Side-chain swaps at a nanobody interface with Q9YBD5

The starting design is a 119-residue nanobody that sits against its target, the protein with UniProt accession Q9YBD5, using all three complementarity-determining regions (CDRs) and some adjoining framework. All structures and binding effects described here are computed predictions, and none has been measured.

Target sequence: MEGEGLLVRKIRSGVVIDHIPPGRAFTMLKALGLLPPRGYRWRIAVVINAESSKLGRKDILKIEGYKPRQRDLEVLGIIAPGATFNVIEDYKVVEKVKLKLPEESQGVLRCPNPTCITRKEREKAVSKMVLVSQDPPAYRCVYCGTTVMGDEIHDLISP

Starting design: EVQLVESGGGVVQPGGSLRLSCAASGFTFSEYAMSWVRQAPGKGPEWVSSIYSSGGRTLYADSVKGRFTISRDNSKNTLYLQMNSLRPEDTALYYCAKDFYPWEHFDYSSQGTLVTVSS

The predicted pose of the binder on its target:
């Protein structure tokens, strides 16, 4: 709480993501499609490495005017399980969700194996990745058995 | 605008080595996995190698495993492919691409860099 308000004013509408493990704020912007140059259409406040009573250190994102998409909770839960996702309307939190690792991901996490059936357009197979470990986070492809873990999972999020 | 500029190609004898470079701009390079793709004359694109955004893990096509090494320098926004023990079948136009799986949306707008392995 103490670091949240130092340089960043309240937003009228949009999204505030709090309790982000330090170093993941830009990965979240990538996952939301908001890295530059596209992100320049949005007023985005990023607090890096703030003090956190919960985590010791945290990142915070505030994105004015952003309308959350249906898949955002899954995507951001893969990046920062345990973070707090807040939807803001008229300066008030209207929805608050604790992000978590999904037990399975269908169409969101891609398989990195180039020979996987899900990477063959002709087959039209949708990727399906299942959670096999919480700590470290790890997912396994149901089709070819390829397993990915840790921060490398973030590279597999579908745009 | 995303820009990827390949260099380092040339003519080499079988068994020789080359090191390809790819200079990246217009996006946050350190947040993306990167790949090398090649296209031999008269053939479609072939995935060669990929590297995770951190540089911690690498993937190779069976045809190049043990001979090629992909690497990256996130401080220089540069991707590399070290190619050793080159064979005539490695002759191709080499492209770098953003992401692990670029060939469905492969952009031929870059020039690539030509590698010719002549016997």
């Amino acid at each position: 709480m103490e670091g949240e308000g130092l340089l960043v004013r309240k937003i009228r509408s949009g999204v505030v993501i709090d309790h982000i493990p330090p170093g993941r704020a830009f990965t979240m912007l990538k996952a939301l499609g908001l890295l530059p140059p596209r992100g320049y259409r949005w007023r985005i406040a990023v607090v890096i490495n703030a003090e956190s009573s919960k985590l010791g250190r945290k990142d915070i994102l505030k994105i004015e005017g952003y309308k959350p998409r249906q898949r955002d909770l899954e995507v951001l839960g893969i990046i920062a399980p345990g973070a707090t996702f807040n939807v803001i309307e008229d300066y008030k939190v209207v929805e608050k969700v604790k992000l978590k690792l999904p037990e399975e991901s269908q169409g969101v996490l891609r398989c990195p194996n180039p020979t996987c059936i899900t990477r063959k357009e002709r087959e039209k197979a949708v990727s399906k990745m299942v959670l096999v470990s919480q700590d470290p986070p790890a997912y396994r492809c149901v089709y070819c058995g390829t397993t990915v873990m840790g921060d490398e999972i973030h590279d597999l999020i579908s745009p | 605008e995303v820009q990827l500029v390949e260099s380092g190609g040339g003519v080499v004898q079988p068994g020789g080595s080359l090191r390809l470079s790819c200079a990246a701009s217009g996006f946050t390079f350190s947040e993306y996995a990167m790949s090398w793709v090649r296209q031999a004359p008269g053939k479609g694109p072939e995935w060669v190698s990929s590297i995770y955004s951190s540089g911690g893990r690498t993937l190779y096509a069976d045809s190049v495993k043990g001979r090629f090494t992909i690497s990256r320098d996130n401080s220089k926004n540069t991707l590399y492919l070290q190619m050793n023990s080159l064979r005539p079948e490695d002759t191709a136009l080499y492209y770098c691409a953003k992401d692990f799986y670029p060939w469905e949306h492969f952009d031929y707008s870059s020039q690539g860099t030509l590698v010719t392995v002549s016997s």

Residues are numbered sequentially along each chain, without an antibody numbering scheme. In CDR1, binder E31 lies against target F26, K30 and L35 and hydrogen-bonds to target T27, while binder Y32 rests on target K30. Binder A33 and the CDR2 residues Y52, S53 and R57 meet an acidic helix that carries target E152 and D155. In CDR3, binder D99 forms a salt bridge with target R110, binder F100 covers target L156, and binder Y101 and W103 lean on target R119. From the framework, binder W47 and L59 contact target P114 and P112, respectively. Each candidate is compared with the working design, meaning the best design up to that point.

The first candidate, A33->H + L59->F + W103->D, is strongly disfavored by the calculation. It has no reliable pose, so only the old contacts can guide interpretation. Histidine may be too bulky where binder A33 fits against target D155, phenylalanine may crowd target P112, and aspartate removes the broad ring that lies on target R119. Any of these could be responsible, and the starting design is retained.

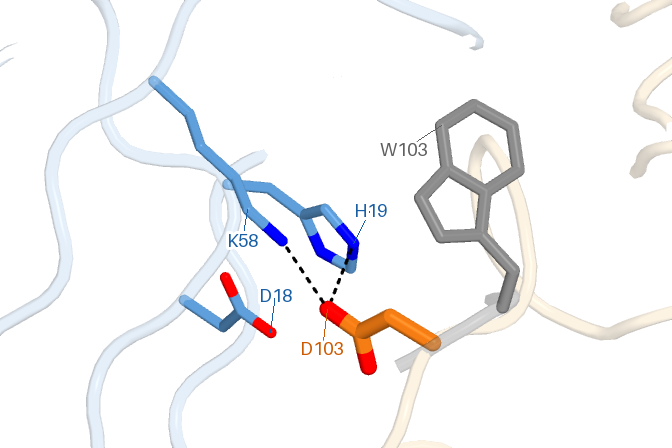
Binder W103->D near target D18, H19 and K58, with the old binder laid onto the new pose, the old side chain in gray, the new one in orange and target residues in blue. These views use one predicted model apiece and draw its polar contacts as dashes; only those that persist from model to model count as bonds in the text.

With Y101->Q + E104->L, both in CDR3, predicted binding is much weaker. In the working design, binder Y101 rests against target R119 and binder E104 only grazes target E121. The candidate cannot be placed with confidence. Aromatic rings make good partners for the flat end of arginine, so losing the tyrosine is a plausible cause, though removing a negative charge near target arginines may also matter. Neither swap is kept.

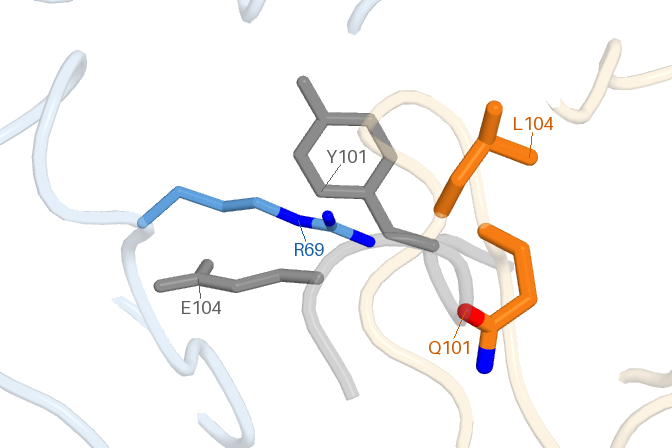
Binder Y101->Q + E104->L with target R69, the old binder superimposed on the new pose.

The CDR3 pair P102->S + H105->K leaves predicted binding essentially unchanged. Neither original residue has a persistent contact with the target. The new serine brushes target R119, and the lysine finds no steady partner. These positions appear tolerant, but the working design stays as it is.

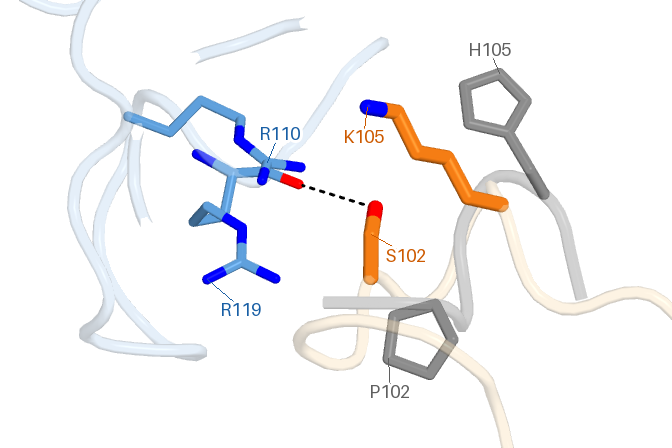
Binder P102->S + H105->K with target R110 and R119, the old binder superimposed on the new pose.

For T28->I + P102->V + H105->K, predicted affinity increases. In CDR1, binder T28 scarcely reaches target L35, whereas isoleucine settles against it, a natural pairing of nonpolar side chains. In CDR3, binder V102 lightly touches target R119, binder K105 now lies against target E121, and binder E104 gains a hydrogen bond to the backbone of that glutamate. Since K105 brings no gain in the previous candidate, position 28 is an attractive explanation, although a shift in CDR3 could contribute. All three swaps enter the working design.

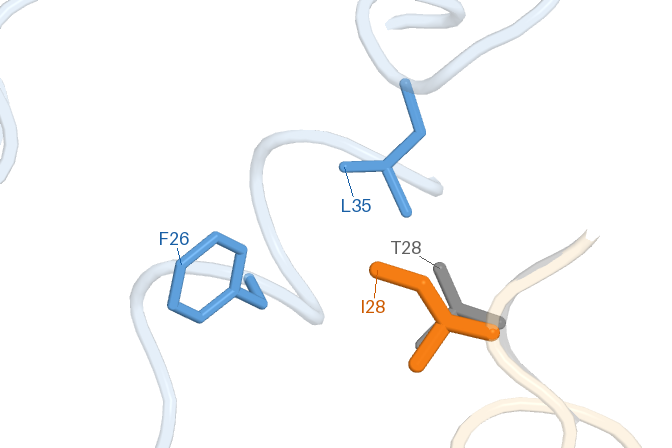
Binder T28->I beside target F26 and L35.

Y52->K + S53->R + E104->K sharply reduces predicted binding. Before the swaps, binder Y52 lies across target E152 and D155, binder S53 hydrogen-bonds to D155, and binder E104 bonds to the backbone of target E121. Positive charges might seem suited to these acidic partners, yet no dependable pose emerges. The helix probably requires the close fit of a ring and a small hydroxyl group, which long, flexible cations cannot supply. The candidate is set aside.

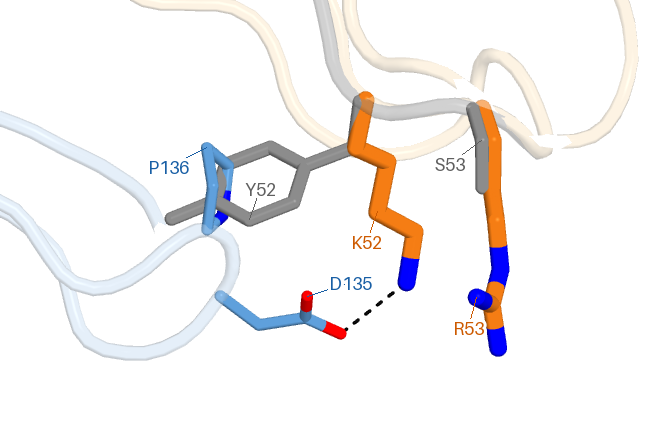
Binder Y52->K + S53->R with target D135 and P136, the old binder superimposed on the new pose.

The calculation also strongly disfavors A33->N + S53->Y + R57->H + K105->R. The new contacts are too uncertain to interpret. Binder A33 and S53 are small residues close against target D155, so enlarging them may cause crowding. Histidine, shorter and mostly neutral, is unlikely to preserve the salt bridge from binder R57 to target E152. The swap at binder 105, beside target E121, is chemically milder. None of the four is carried forward.

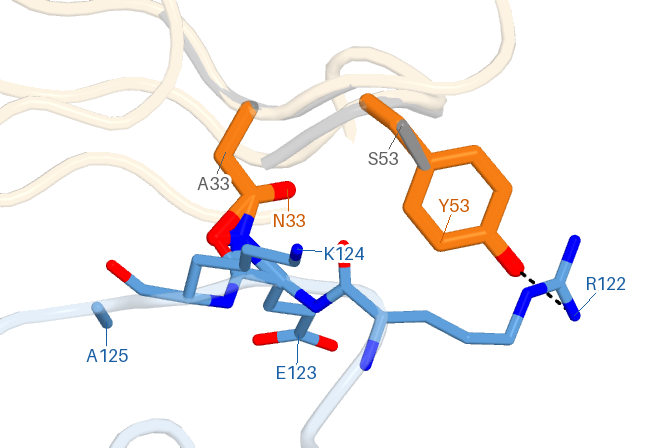
Binder A33->N + S53->Y with target R122, E123, K124 and A125, the old binder superimposed on the new pose.

With E31->D + V102->S, predicted affinity decreases steeply, and the pose is again unreliable. In the working design, binder E31 contacts target F26, hydrogen-bonds to target T27 and has a backbone hydrogen bond with target K30. Binder V102 only skims target R119, and serine has already been tolerated there. Suspicion therefore falls on the aspartate, which retains the charge but is one methylene shorter and may not reach the same partners. The working design is retained.

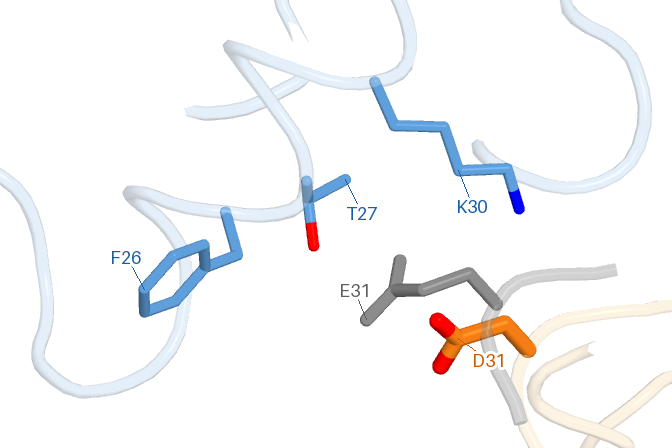
Binder E31->D with target F26, T27 and K30.

The candidate I28->Y + V102->S + D107->S + Y108->R is favored by the calculation. Where binder I28 engages target L35, tyrosine spreads over target F26, L35 and P36, a nonpolar patch suited to a broad ring. The swapped CDR3 residues make no lasting target contact, but the interface shifts elsewhere. Binder E31 closes against target T27, binder F100 meets target P112, and binder Y101 hydrogen-bonds to the backbone of target R110. In exchange, binder D99 loses its salt bridge, and binder Y101 and E104 lose backbone hydrogen bonds with target R119 and E121, respectively. The ring offers the most direct explanation, though its effect is not isolated. This candidate becomes the working design.

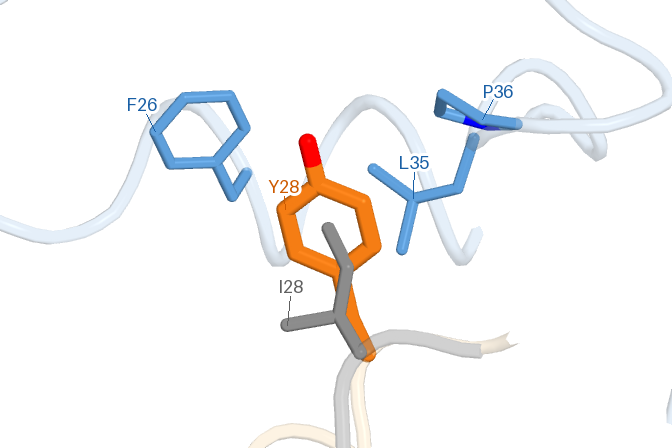
Binder I28->Y with target F26, L35 and P36.

Y28->L + S107->D + R108->Y gives weaker predicted binding. Leucine at binder 28 keeps contact with target F26 but gives up L35 and P36, while binder W103 gains contact with target P114. The restored binder D107 and Y108 have no steady partners on the target. The result is consistent with the patch preferring an aromatic ring to a smaller aliphatic group, although indirect effects from CDR3 cannot be excluded. The swaps are dropped.

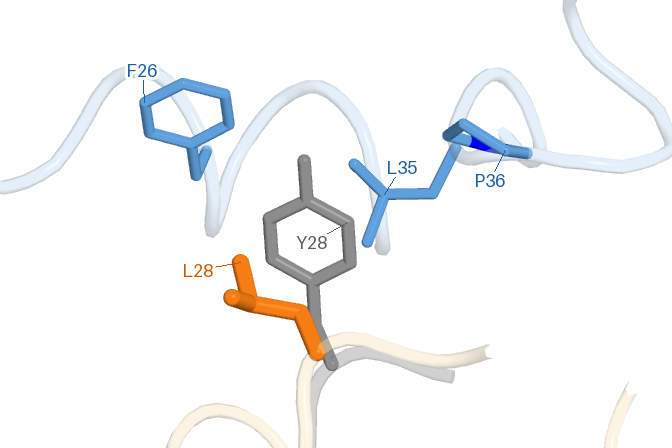
Binder Y28->L with target F26, L35 and P36.

The single swap Y28->W leaves predicted affinity about the same. Tryptophan covers target F26 and L35 but lacks the contact that tyrosine makes with target P36. Either ring seems to serve, and reaching P36 appears dispensable. The working design keeps tyrosine.

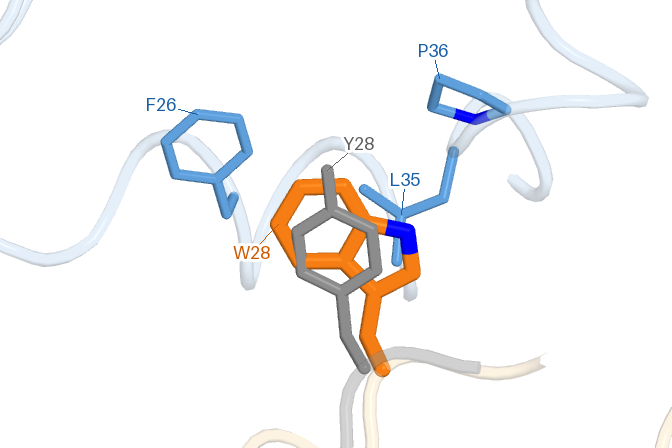
Binder Y28->W with target F26, L35 and P36.

For F27->S + Y28->W, predicted binding is again largely unchanged. The tryptophan rests on target F26 and L35 as before, and binder position 27 has no regular target contact as either phenylalanine or serine. That may explain why so large a chemical change is tolerated, though it says little about the stability of the nanobody itself. Neither swap is adopted.

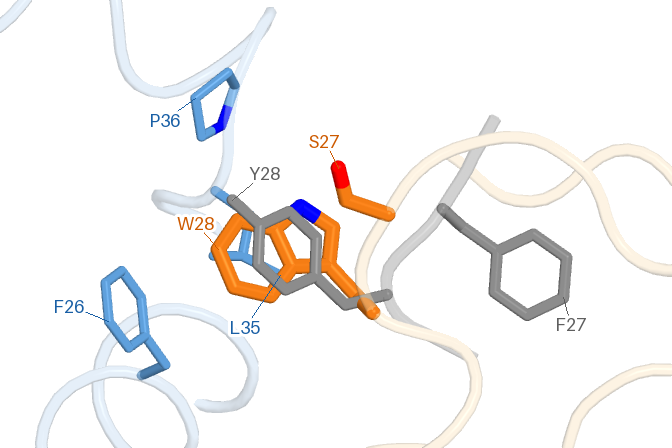
Binder F27->S + Y28->W with target F26, L35 and P36.

Y28->W + A33->G + K105->H is neither favored nor disfavored by the calculation. Here tryptophan reaches target F26, L35 and P36, as tyrosine does. Glycine at binder 33 retains only a glancing contact with target D155, and binder F100 loses its contact with that aspartate. Histidine at binder 105 removes a positive charge near target R110 and brushes target E121. Small losses and gains may cancel, and the working design stands.

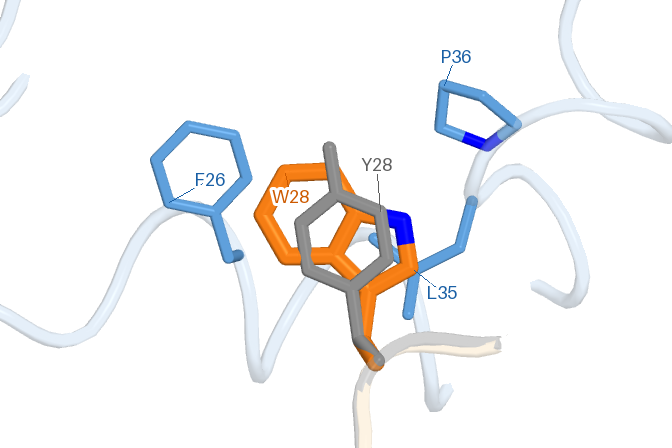
Binder Y28->W in the three-swap candidate, with target F26, L35 and P36.

With Y28->W + G55->S + F106->H + S107->D, predicted binding is improved. In CDR2, binder G55 has no steady target contact, whereas serine lies against target E152 and hydrogen-bonds to it. Binder A33 also gains a backbone hydrogen bond with target D155. Binder W28 covers target F26 and L35 without P36, and binder E31 loses contact with F26. In CDR3, binder H106 just reaches target E121, and binder D107 remains without a target partner. Because tryptophan alone is neutral, the new hydroxyl facing the acidic helix is the likeliest contributor, but no candidate tests it separately. All four swaps are carried forward.

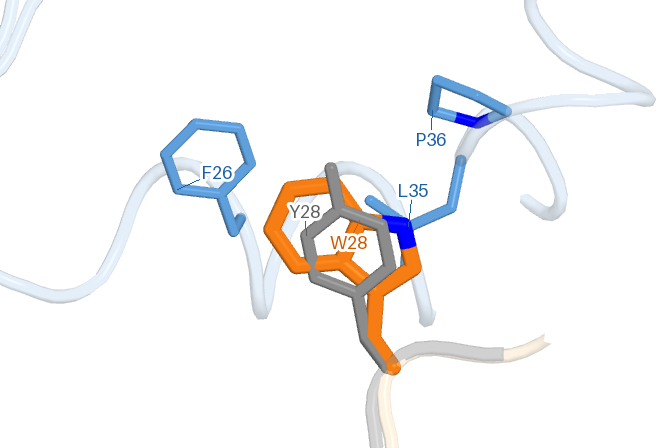
Binder Y28->W in the four-swap candidate, with target F26, L35 and P36.

L59->M + K98->R + R108->K reduces predicted binding. Framework position 59 trades a faint contact with target P112 for a firmer one with target P114, while binder 98 and 108 make no steady target contact before or after. Binder W28 gains target P36, binder E31 gains target L35, and binder Y101 adds a hydrogen bond to target R110. However, binder A33 loses its backbone hydrogen bond with target D155, and binder F100 pulls away from target P112 and D155. These losses may outweigh the gains, but the contacts do not reveal which swap causes them. The candidate is not kept.

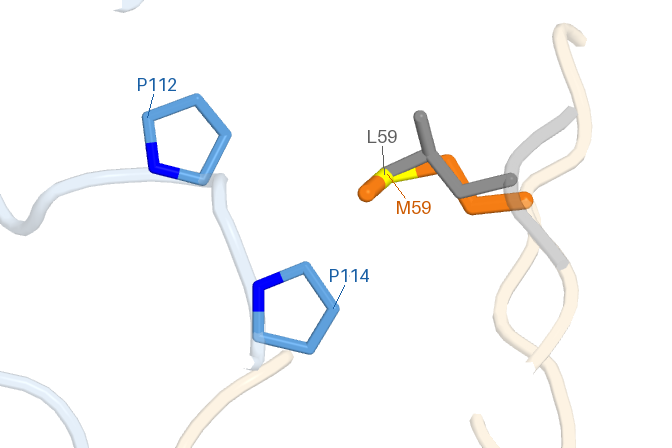
Binder L59->M with target P112 and P114.

The best design overall is thus the one produced by Y28->W + G55->S + F106->H + S107->D. Relative to the start it carries T28->W + G55->S + P102->S + H105->K + F106->H + Y108->R. Its predicted binding is much stronger than that of the starting design, although the modelled interface is only moderately confident.

Final design: EVQLVESGGGVVQPGGSLRLSCAASGFWFSEYAMSWVRQAPGKGPEWVSSIYSSSGRTLYADSVKGRFTISRDNSKNTLYLQMNSLRPEDTALYYCAKDFYSWEKHDRSSQGTLVTVSS

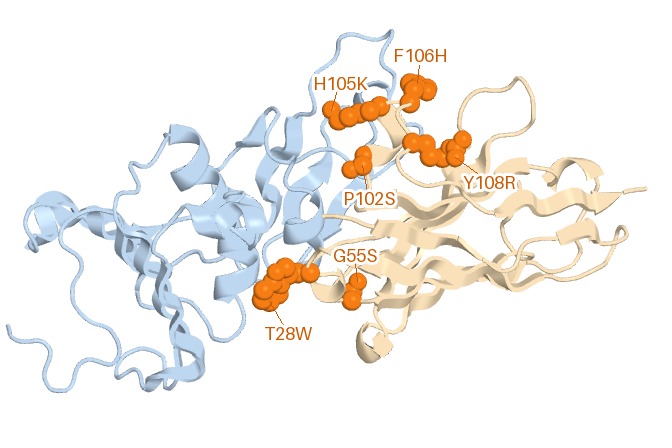
The whole final complex, with the target in pale blue, the binder in pale orange and the side chains that differ from the start as orange spheres.

Taken together, the predictions favor a binder that engages three areas of this target. At the nonpolar patch of target F26 and L35, they favor tyrosine or tryptophan at binder 28, with glutamate at binder 31 to reach nearby target T27. At the acidic helix bearing target E152 and D155, they favor a small residue at binder 33, a ring at 52, serines at 53 and 55, and arginine at 57. Around target R110, P112, R119 and L156, the favored design places the aromatic binder residues F100 and Y101, with binder E104 forming salt bridges to both arginines and binder W47 resting on neighboring target P114.

Binder positions 27, 102 and 105 appear more permissive. The changes to avoid, each inferred from candidates with several swaps, are bulky residues at binder 33 and 53, a shorter side chain at 31, loss of the rings at 52, 101 or 103, and loss of the charges at 57 or 104. At the acidic helix in particular, the predictions favor close fit and well-placed hydrogen bonds over added positive charge.